The starting design is a 72-residue minibinder with three helices, set against the UPF0145 protein JD79_02856 from bacteria. Every structure and every effect on binding described here comes from a prediction model, with no laboratory test behind it.

Target sequence: MLITTTNDVPGHRVEVVLGEVFGLTVRSRHAGAQIGAAMKSLTGGELKGLTKNLEESRQEALGRLTAAAEAAGADAVLAMRFDTTEMGGTWSEVCAYGTACRLARL

Starting binder sequence: MSREERRKADREAIREFVQKRYERVDKSDPEEIERAIKVFEINKEGEEGYGGENSDILVDVLDEFIEKLKNQ

Predicted structure:
């Protein structure tokens, strides 16, 4: 699976546009916000845990995006973006999204 | 704000975000609808496997939109 942030791939043309694909995770912001506030009074081990959890959320979103693109029959995802949103004040969202397509060599 | 009010607000926010993804699906194209169902199911199954806080909300919302896609 080719995943790129660009709208084209050198040496290829878009043969078929298959639609949007996405990988979405939702994680409790209360845990993150509470850990953030508590870390001013706690050890650095918990702060490392927060950073690792954010990286794991991005990797999870990418994994779901990749699986979705494969299920859609794509060989590429173009214009891939991350969208990280804090919603309702209680959780964070990590979304990876893009345009699933099939490419042909020029 | 009470716990119940916070969960209600959380559900509305998640629902609004997932609805934006649903709105991008071309409902005039049966093959795009079928692919979209697979995309939403992959995300639902992934969140079920994670089992975190508010995973139940995201799973329920994704189920709601999967049903809407199937009823096109």
């Amino acid at each position: 699976m080719l995943i790129t942030t660009t709208n084209d791939v050198p040496g290829h043309r878009v043969e078929v546009v298959l639609g949007e694909v996405f990988g979405l995770t939702v994680r409790s912001r209360h845990a993150g916000a509470q850990i953030g506030a508590a870390m001013k009074s706690l050890t650095g081990g918990e702060l490392k845990g927060l950073t690792k959890n954010l990286e794991e959320s991005r990797q999870e979103a990418l994994g779901r995006l990749t699986a979705a693109a494969e299920a859609a029959g794509a060989d590429a995802v173009l214009a891939m973006r991350f969208d990280t949103t804090e919603m309702g004040g209680t959780w964070s969202e990590v979304c990876a999204y893009g345009t699933a397509c099939r490419l042909a060599r020029l | 704000m009470s716990r119940e009010e916070r969960r209600k607000a959380d559900r509305e926010a998640i629902r609004e975000f997932v609805q934006k993804r649903y709105e991008r699906v071309d409902k005039s194209d049966p093959e795009e609808i079928e692919r979209a169902i697979k995309v939403f199911e992959i995300n639902k199954e992934g969140e079920e496997g994670y089992g975190g806080e508010n995973s139940d909300i995201l799973v329920d919302v994704l189920d709601e939109f999967i049903e809407k896609l199937k009823n096109q």

The binder's first helix lies across the target's strands, with I14 against target V26, F17 against target L24, E93 and C95, and R21 and R24 forming salt bridges to target E20. The second helix runs between a strand edge and a target helix. Binder R35 and N43 hydrogen-bond to the strand's backbone, V39 and I42 meet target A68, and E47 pairs with target R27 and R64. The third helix contributes L58, beside target L24 and V26.

Each mutant is compared with the template, the highest-ranked design up to that point.

What happens with D10F in the first helix and N43Q in the second?

Result: Predicted binding is much weaker, and the binder sits differently. Its residue 10 moves from target W91 to V26. Binder N43 hydrogen-bonds to the backbone of target F22 and L24, whereas the longer glutamine keeps only the F22 bond. Asparagine's reach may suit this strand edge, but either substitution could be responsible.

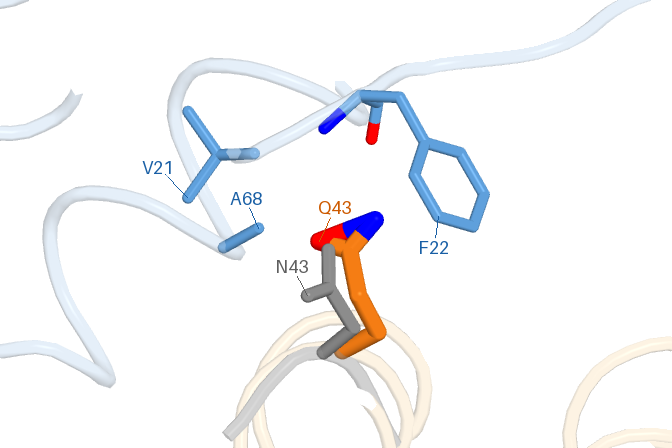
N43Q near target V21, F22 and A68, with the old binder laid onto the new pose (old side chain gray, new one orange, target residues blue). The close-ups each come from a single predicted structure, whose polar contacts are dashed; some don't hold up in repeat predictions, and the text doesn't count them.

How does E53A, in the third helix, compare?

Result: Computed binding is essentially unchanged, so the template stays. The glutamate only grazes target S28, and the alanine rests against target W91 instead. Neither contact appears to count for much.

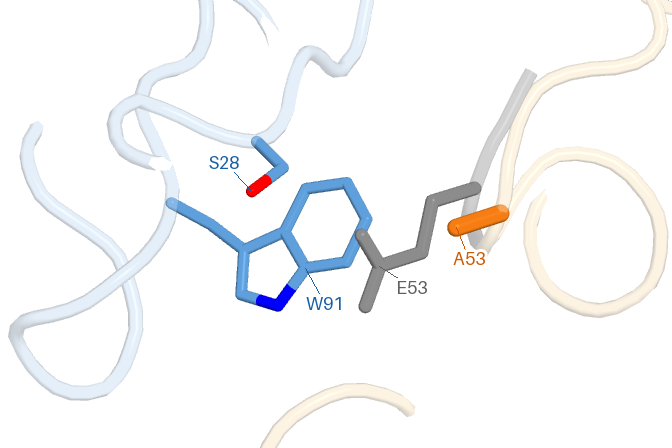
E53A with target S28 and W91.

What does R6P do near the start of the first helix?

Result: The mutant scores level with the template and is not kept. Neither arginine nor proline makes a lasting contact with the target. Proline often disrupts helices, but may be tolerated this close to the beginning of one.

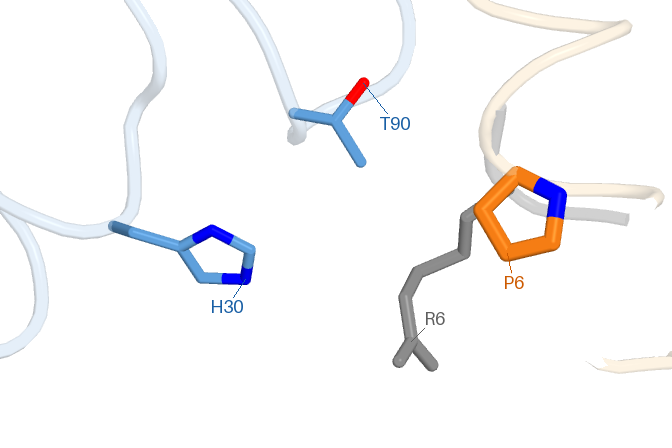
R6P with target H30 and T90.

What about two charge reversals, R24E in the first helix and E47R in the second?

Result: The pair is strongly disfavored by the calculation. Binder residue 24 loses its salt bridge to target E20. At binder position 47, the bridges to target R27 and R64 give way to a positive charge close to R64. The new arginine does hydrogen-bond to the backbone of target L24, but this seems poor compensation for mismatched charges.

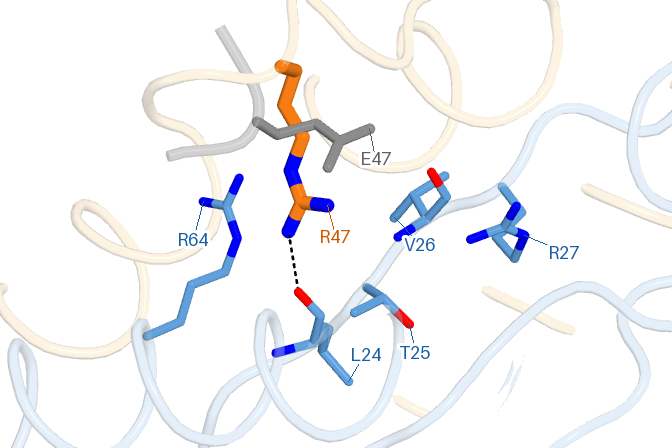
E47R with target L24, T25, V26, R27 and R64.

How does the third helix respond to L58W?

Result: Computed binding goes down. The tryptophan keeps the leucine's contacts with target L24 and V26 and extends to W91 and E93, while binder F17 loses touch with that same E93. The large ring may crowd its neighbors, so touching more of the target need not help.

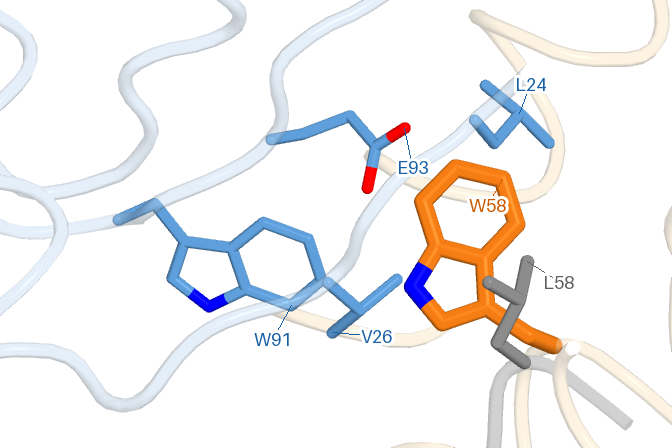
L58W with target L24, V26, W91 and E93.

What comes of E4A in the first helix with I42V in the second?

Result: Predicted binding is stronger, and this mutant becomes the template. Binder residue 4 stays clear of the target in both forms. Valine, one carbon smaller than isoleucine, meets the same target A67 and A68. It may fit that flat alanine surface more neatly, or A4 may steady its own helix; the contacts do not settle it.

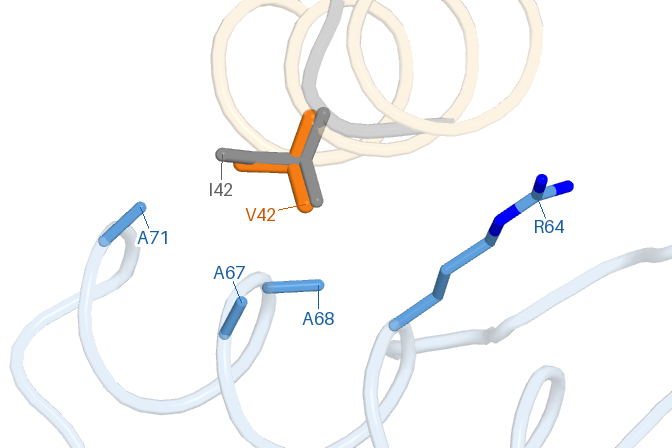
I42V with target R64, A67, A68 and A71.

Where does V18Y, in the first helix, land?

Result: It scores below the template. The valine only brushes target L24, while the tyrosine lies against both F22 and L24. Binder L58 meanwhile loses its own contact with target L24, suggesting that the ring intrudes on an arrangement that already fits.

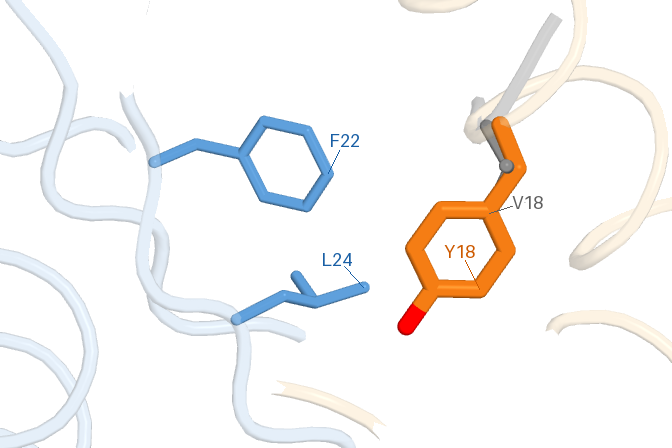
V18Y with target F22 and L24.

What do R35Y and F40Y do together in the second helix?

Result: They are predicted to destabilize the complex considerably. Binder R35 hydrogen-bonds to the backbone of target L18, whereas the tyrosine bonds to that of G19 and E20. Binder Y40 meets target F22 just as phenylalanine does, and binder R21 loses its close fit against target E20. A disturbance around E20 is plausible, as is a cost for the added hydroxyl at position 40.

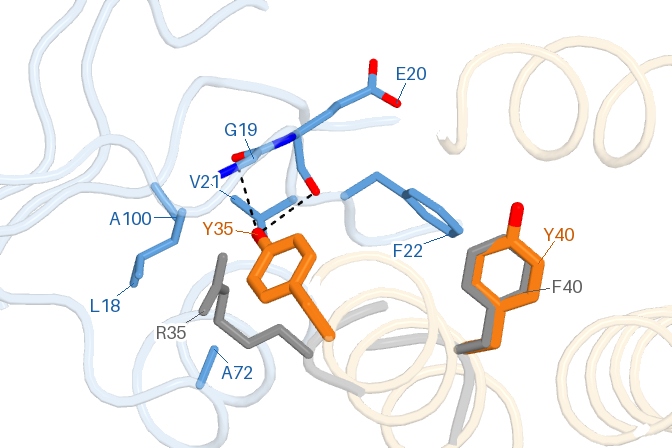
R35Y and F40Y with target L18, G19, E20, V21, F22, A72 and A100.

How does L58Y fare in the third helix?

Result: The calculation disfavors it. Tyrosine retains the leucine's contacts with target L24 and V26 and adds a hydrogen bond to the L24 backbone, so no lost contact explains the drop. Taken with L58W, it suggests that this position suits a compact aliphatic side chain better than an aromatic ring.

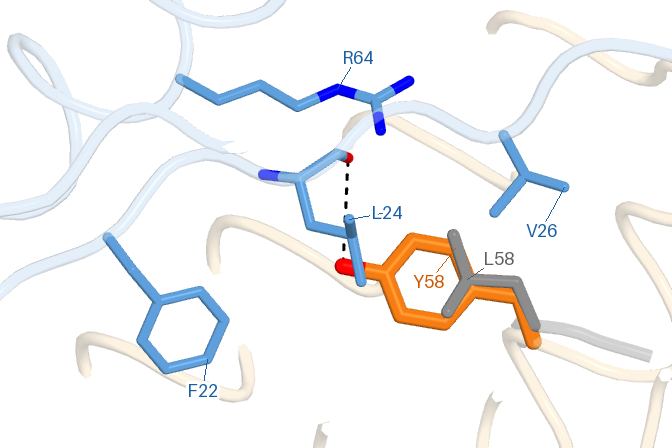
L58Y with target F22, L24, V26 and R64.

What is the effect of D10N in the first helix and Y50E in the loop after the second?

Result: Computed binding goes up, and both substitutions enter the template. Binder N10 stays against target W91 and adds a hydrogen bond to it. Binder Y50 only skims target R27 and R64 by this stage, while the glutamate forms a salt bridge with R27, despite having the like-charged target E60 nearby. Both new interactions make chemical sense, and their shares of the gain cannot be separated.

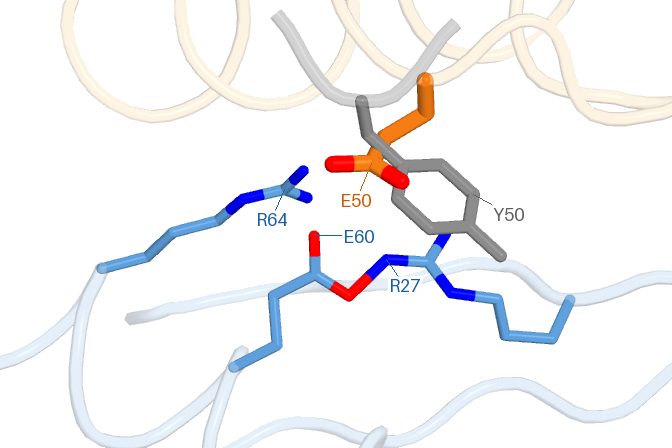
Y50E with target R27, E60 and R64.

What follows from A13I in the first helix and E53D in the third?

Result: Predicted binding holds about steady, and the template is unchanged. Binder A13 touches target M87 and W91, but isoleucine touches only M87. The shorter aspartate gives up the hydrogen bond that binder E53 makes to target S28 in this template. As with E53A, the glutamate looks dispensable.

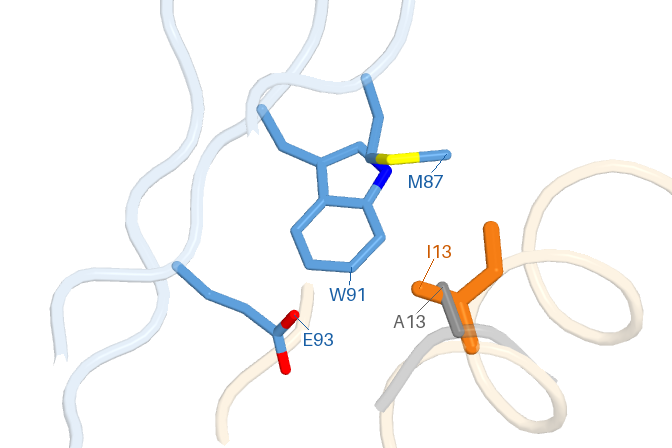
A13I with target M87, W91 and E93.

And two lysines, A13K in the first helix and E47K in the second?

Result: This mutant scores below the template. Binder K13 leaves target W91, stays against M87 and bonds to the backbone of E86. Binder K47 loses the salt bridges to target R27 and R64 and puts a positive charge beside R64; the bridge from binder E50 to target R27 also disappears. The echo of E47R points to charge, although neither reversal is tested alone.

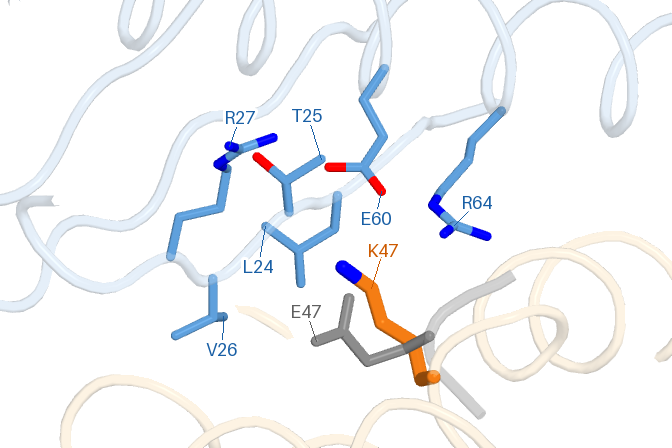
E47K with target L24, T25, V26, R27, E60 and R64.

What happens when the second helix takes R35E and N43W?

Result: Predicted binding is far weaker, and the model cannot place the binder reliably, so the new contacts are unknown. In the template, both original side chains hydrogen-bond to the target's backbone, R35 at target L18 and N43 at target F22 and L24. Replacing them with an acid and a bulky ring plausibly removes the anchors along that edge.

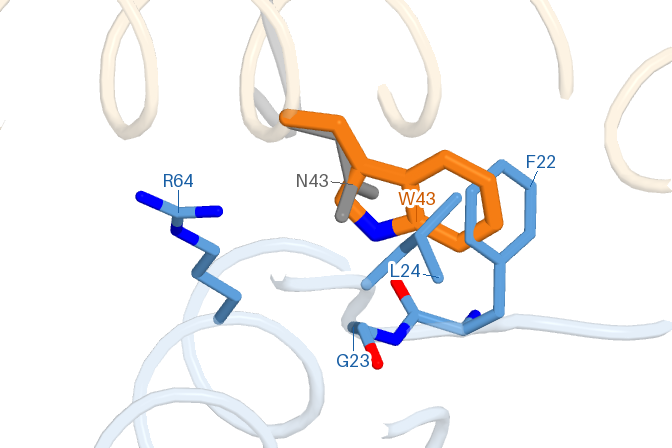
N43W near target F22, G23, L24 and R64, with the mutant laid onto the earlier design's pose.

What does V39S do in the second helix?

Result: Computed binding falls. Valine nestles among target V21, F22 and A68, which the small, polar serine hardly reaches. Binder K38 also loses contact with target A71. This lone substitution is good evidence that the hydrophobic patch favors a nonpolar side chain large enough to fill it.

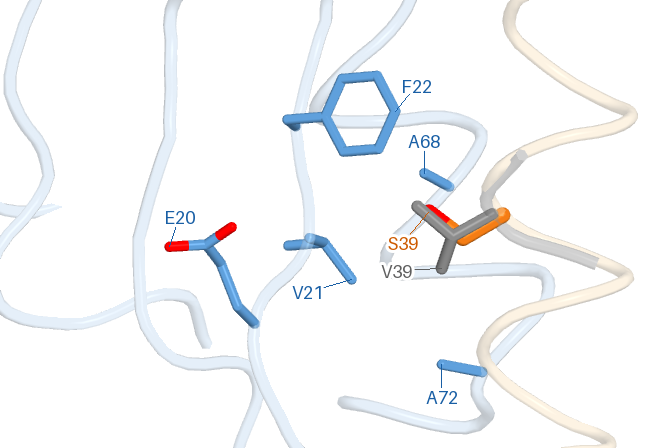
V39S with target E20, V21, F22, A68 and A72.

How do V42Y in the second helix and E53T in the third compare with the template?

Result: The mutant scores far below it. Binder Y42 keeps target A67 but loses A68, and binder R35 and K38 come away from target A72 and A71. Binder T53 drops the hydrogen bond to target S28. Since other substitutions at position 53 have had little effect, the likelier cause is the tyrosine wedging the two helices apart.

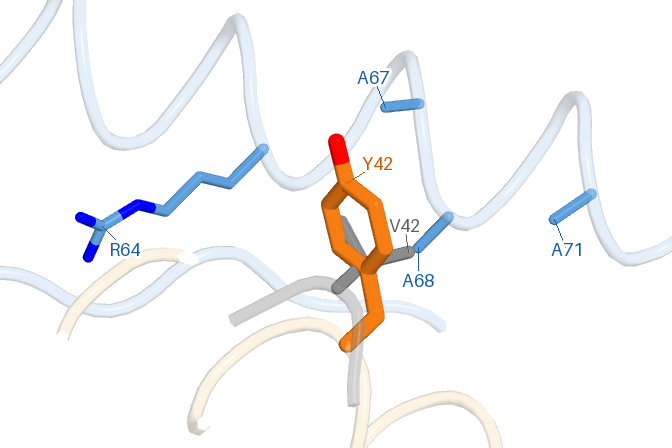
V42Y with target R64, A67, A68 and A71.

What about V42I, which restores the original residue, together with L62Q in the third helix?

Result: Computed binding drops sharply. The isoleucine touches target A67 but not A68, while valine touches both. Binder L62 has no regular target contact, and the glutamine only grazes target L24. Isoleucine at 42 is workable in the starting design, so some of the cost may come from a polar glutamine unsettling the binder's own core.

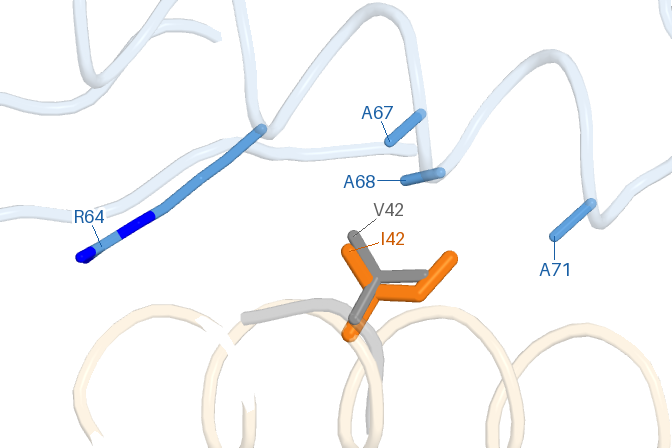
V42I with target R64, A67, A68 and A71.

How does N54L play out in the third helix?

Result: It is predicted to stabilize the complex and is carried into the template. The asparagine lies against target V26, whereas leucine settles against target W91. Binder F17 also shifts toward W91, leaving target L24 and C95. The gain probably comes from gathering nonpolar side chains around the tryptophan's broad ring.

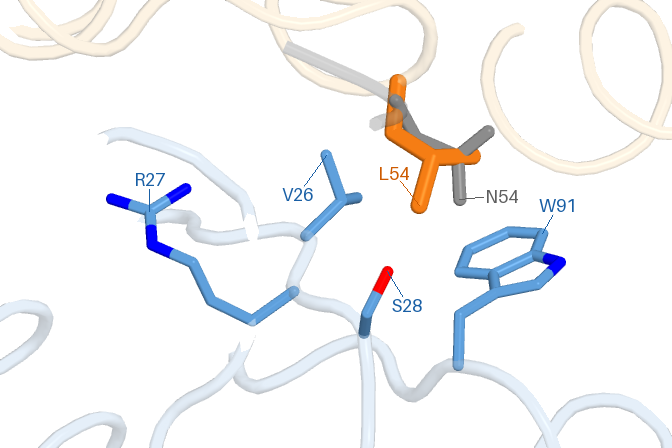
N54L with target V26, R27, S28 and W91.

What do R21H in the first helix and S28M in the loop after it bring?

Result: The calculation strongly disfavors them. Binder R21 lies along target E20 and F22 and forms a salt bridge with E20. The shorter, mostly neutral histidine instead meets target D83, C95 and Y97, hydrogen-bonding to D83, and binder F17 leaves target T85 and W91. Binder residue 28 stays off the target either way, making the lost arginine the likelier, though unisolated, cause.

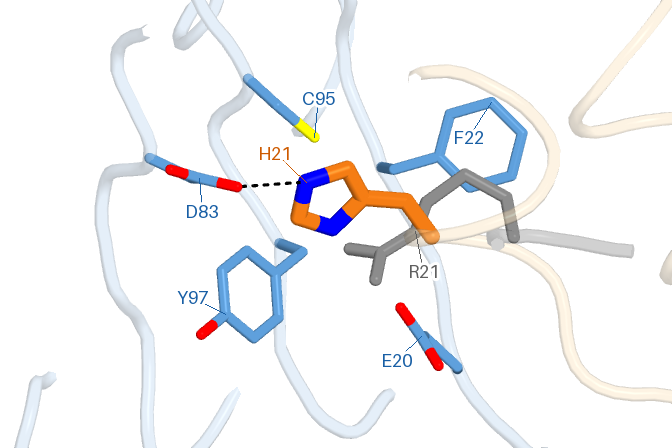
R21H with target E20, F22, D83, C95 and Y97.

The best design overall carries E4A, D10N, I42V, Y50E and N54L. Its predicted binding is much stronger than that of the starting design, and the model is confident in its interface.

Final binder sequence: MSRAERRKANREAIREFVQKRYERVDKSDPEEIERAIKVFEVNKEGEEGEGGELSDILVDVLDEFIEKLKNQ

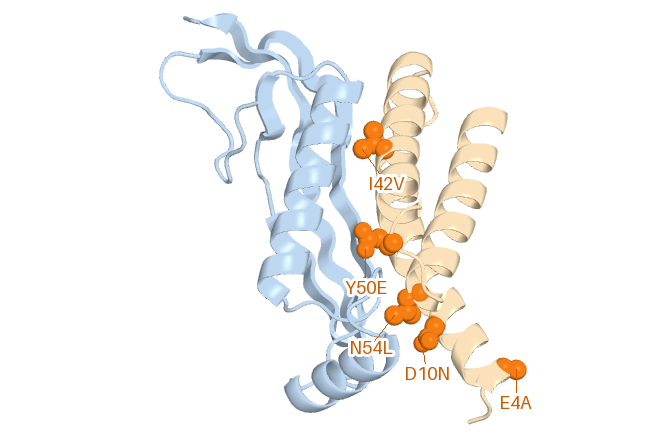
The whole final complex, with the target pale blue, the binder pale orange and the side chains that differ from the start as orange spheres.

For this target, the predictions favor a hydrophobic center of modest-sized side chains. Binder V39 fills the patch at target V21, F22 and A68, V42 fits the flat A67 and A68 surface, and L58 covers target V26. Target W91 is best served by nonpolar company from binder A13, I14, F17 and L54, with N10 supplying a hydrogen bond.

Around that center, the favored designs match the target's polar groups. Arginines at binder positions 21 and 24 face target E20, glutamate at 47 faces target R27 and R64, and glutamate at 50 also pairs with R27. Binder R35 and N43 hydrogen-bond to the exposed strand backbone. The evidence for these polar positions comes from double mutants, so each individual assignment is less certain.

The calculations argue against aromatic rings at binder positions 18 and 58 and probably 42, serine at 39, and probably positive charge at 47 or glutamine at 62. Positions 6 and 53 appear forgiving. An extra contact is no guarantee of stronger predicted binding, especially when a bulky side chain displaces its neighbors to make it.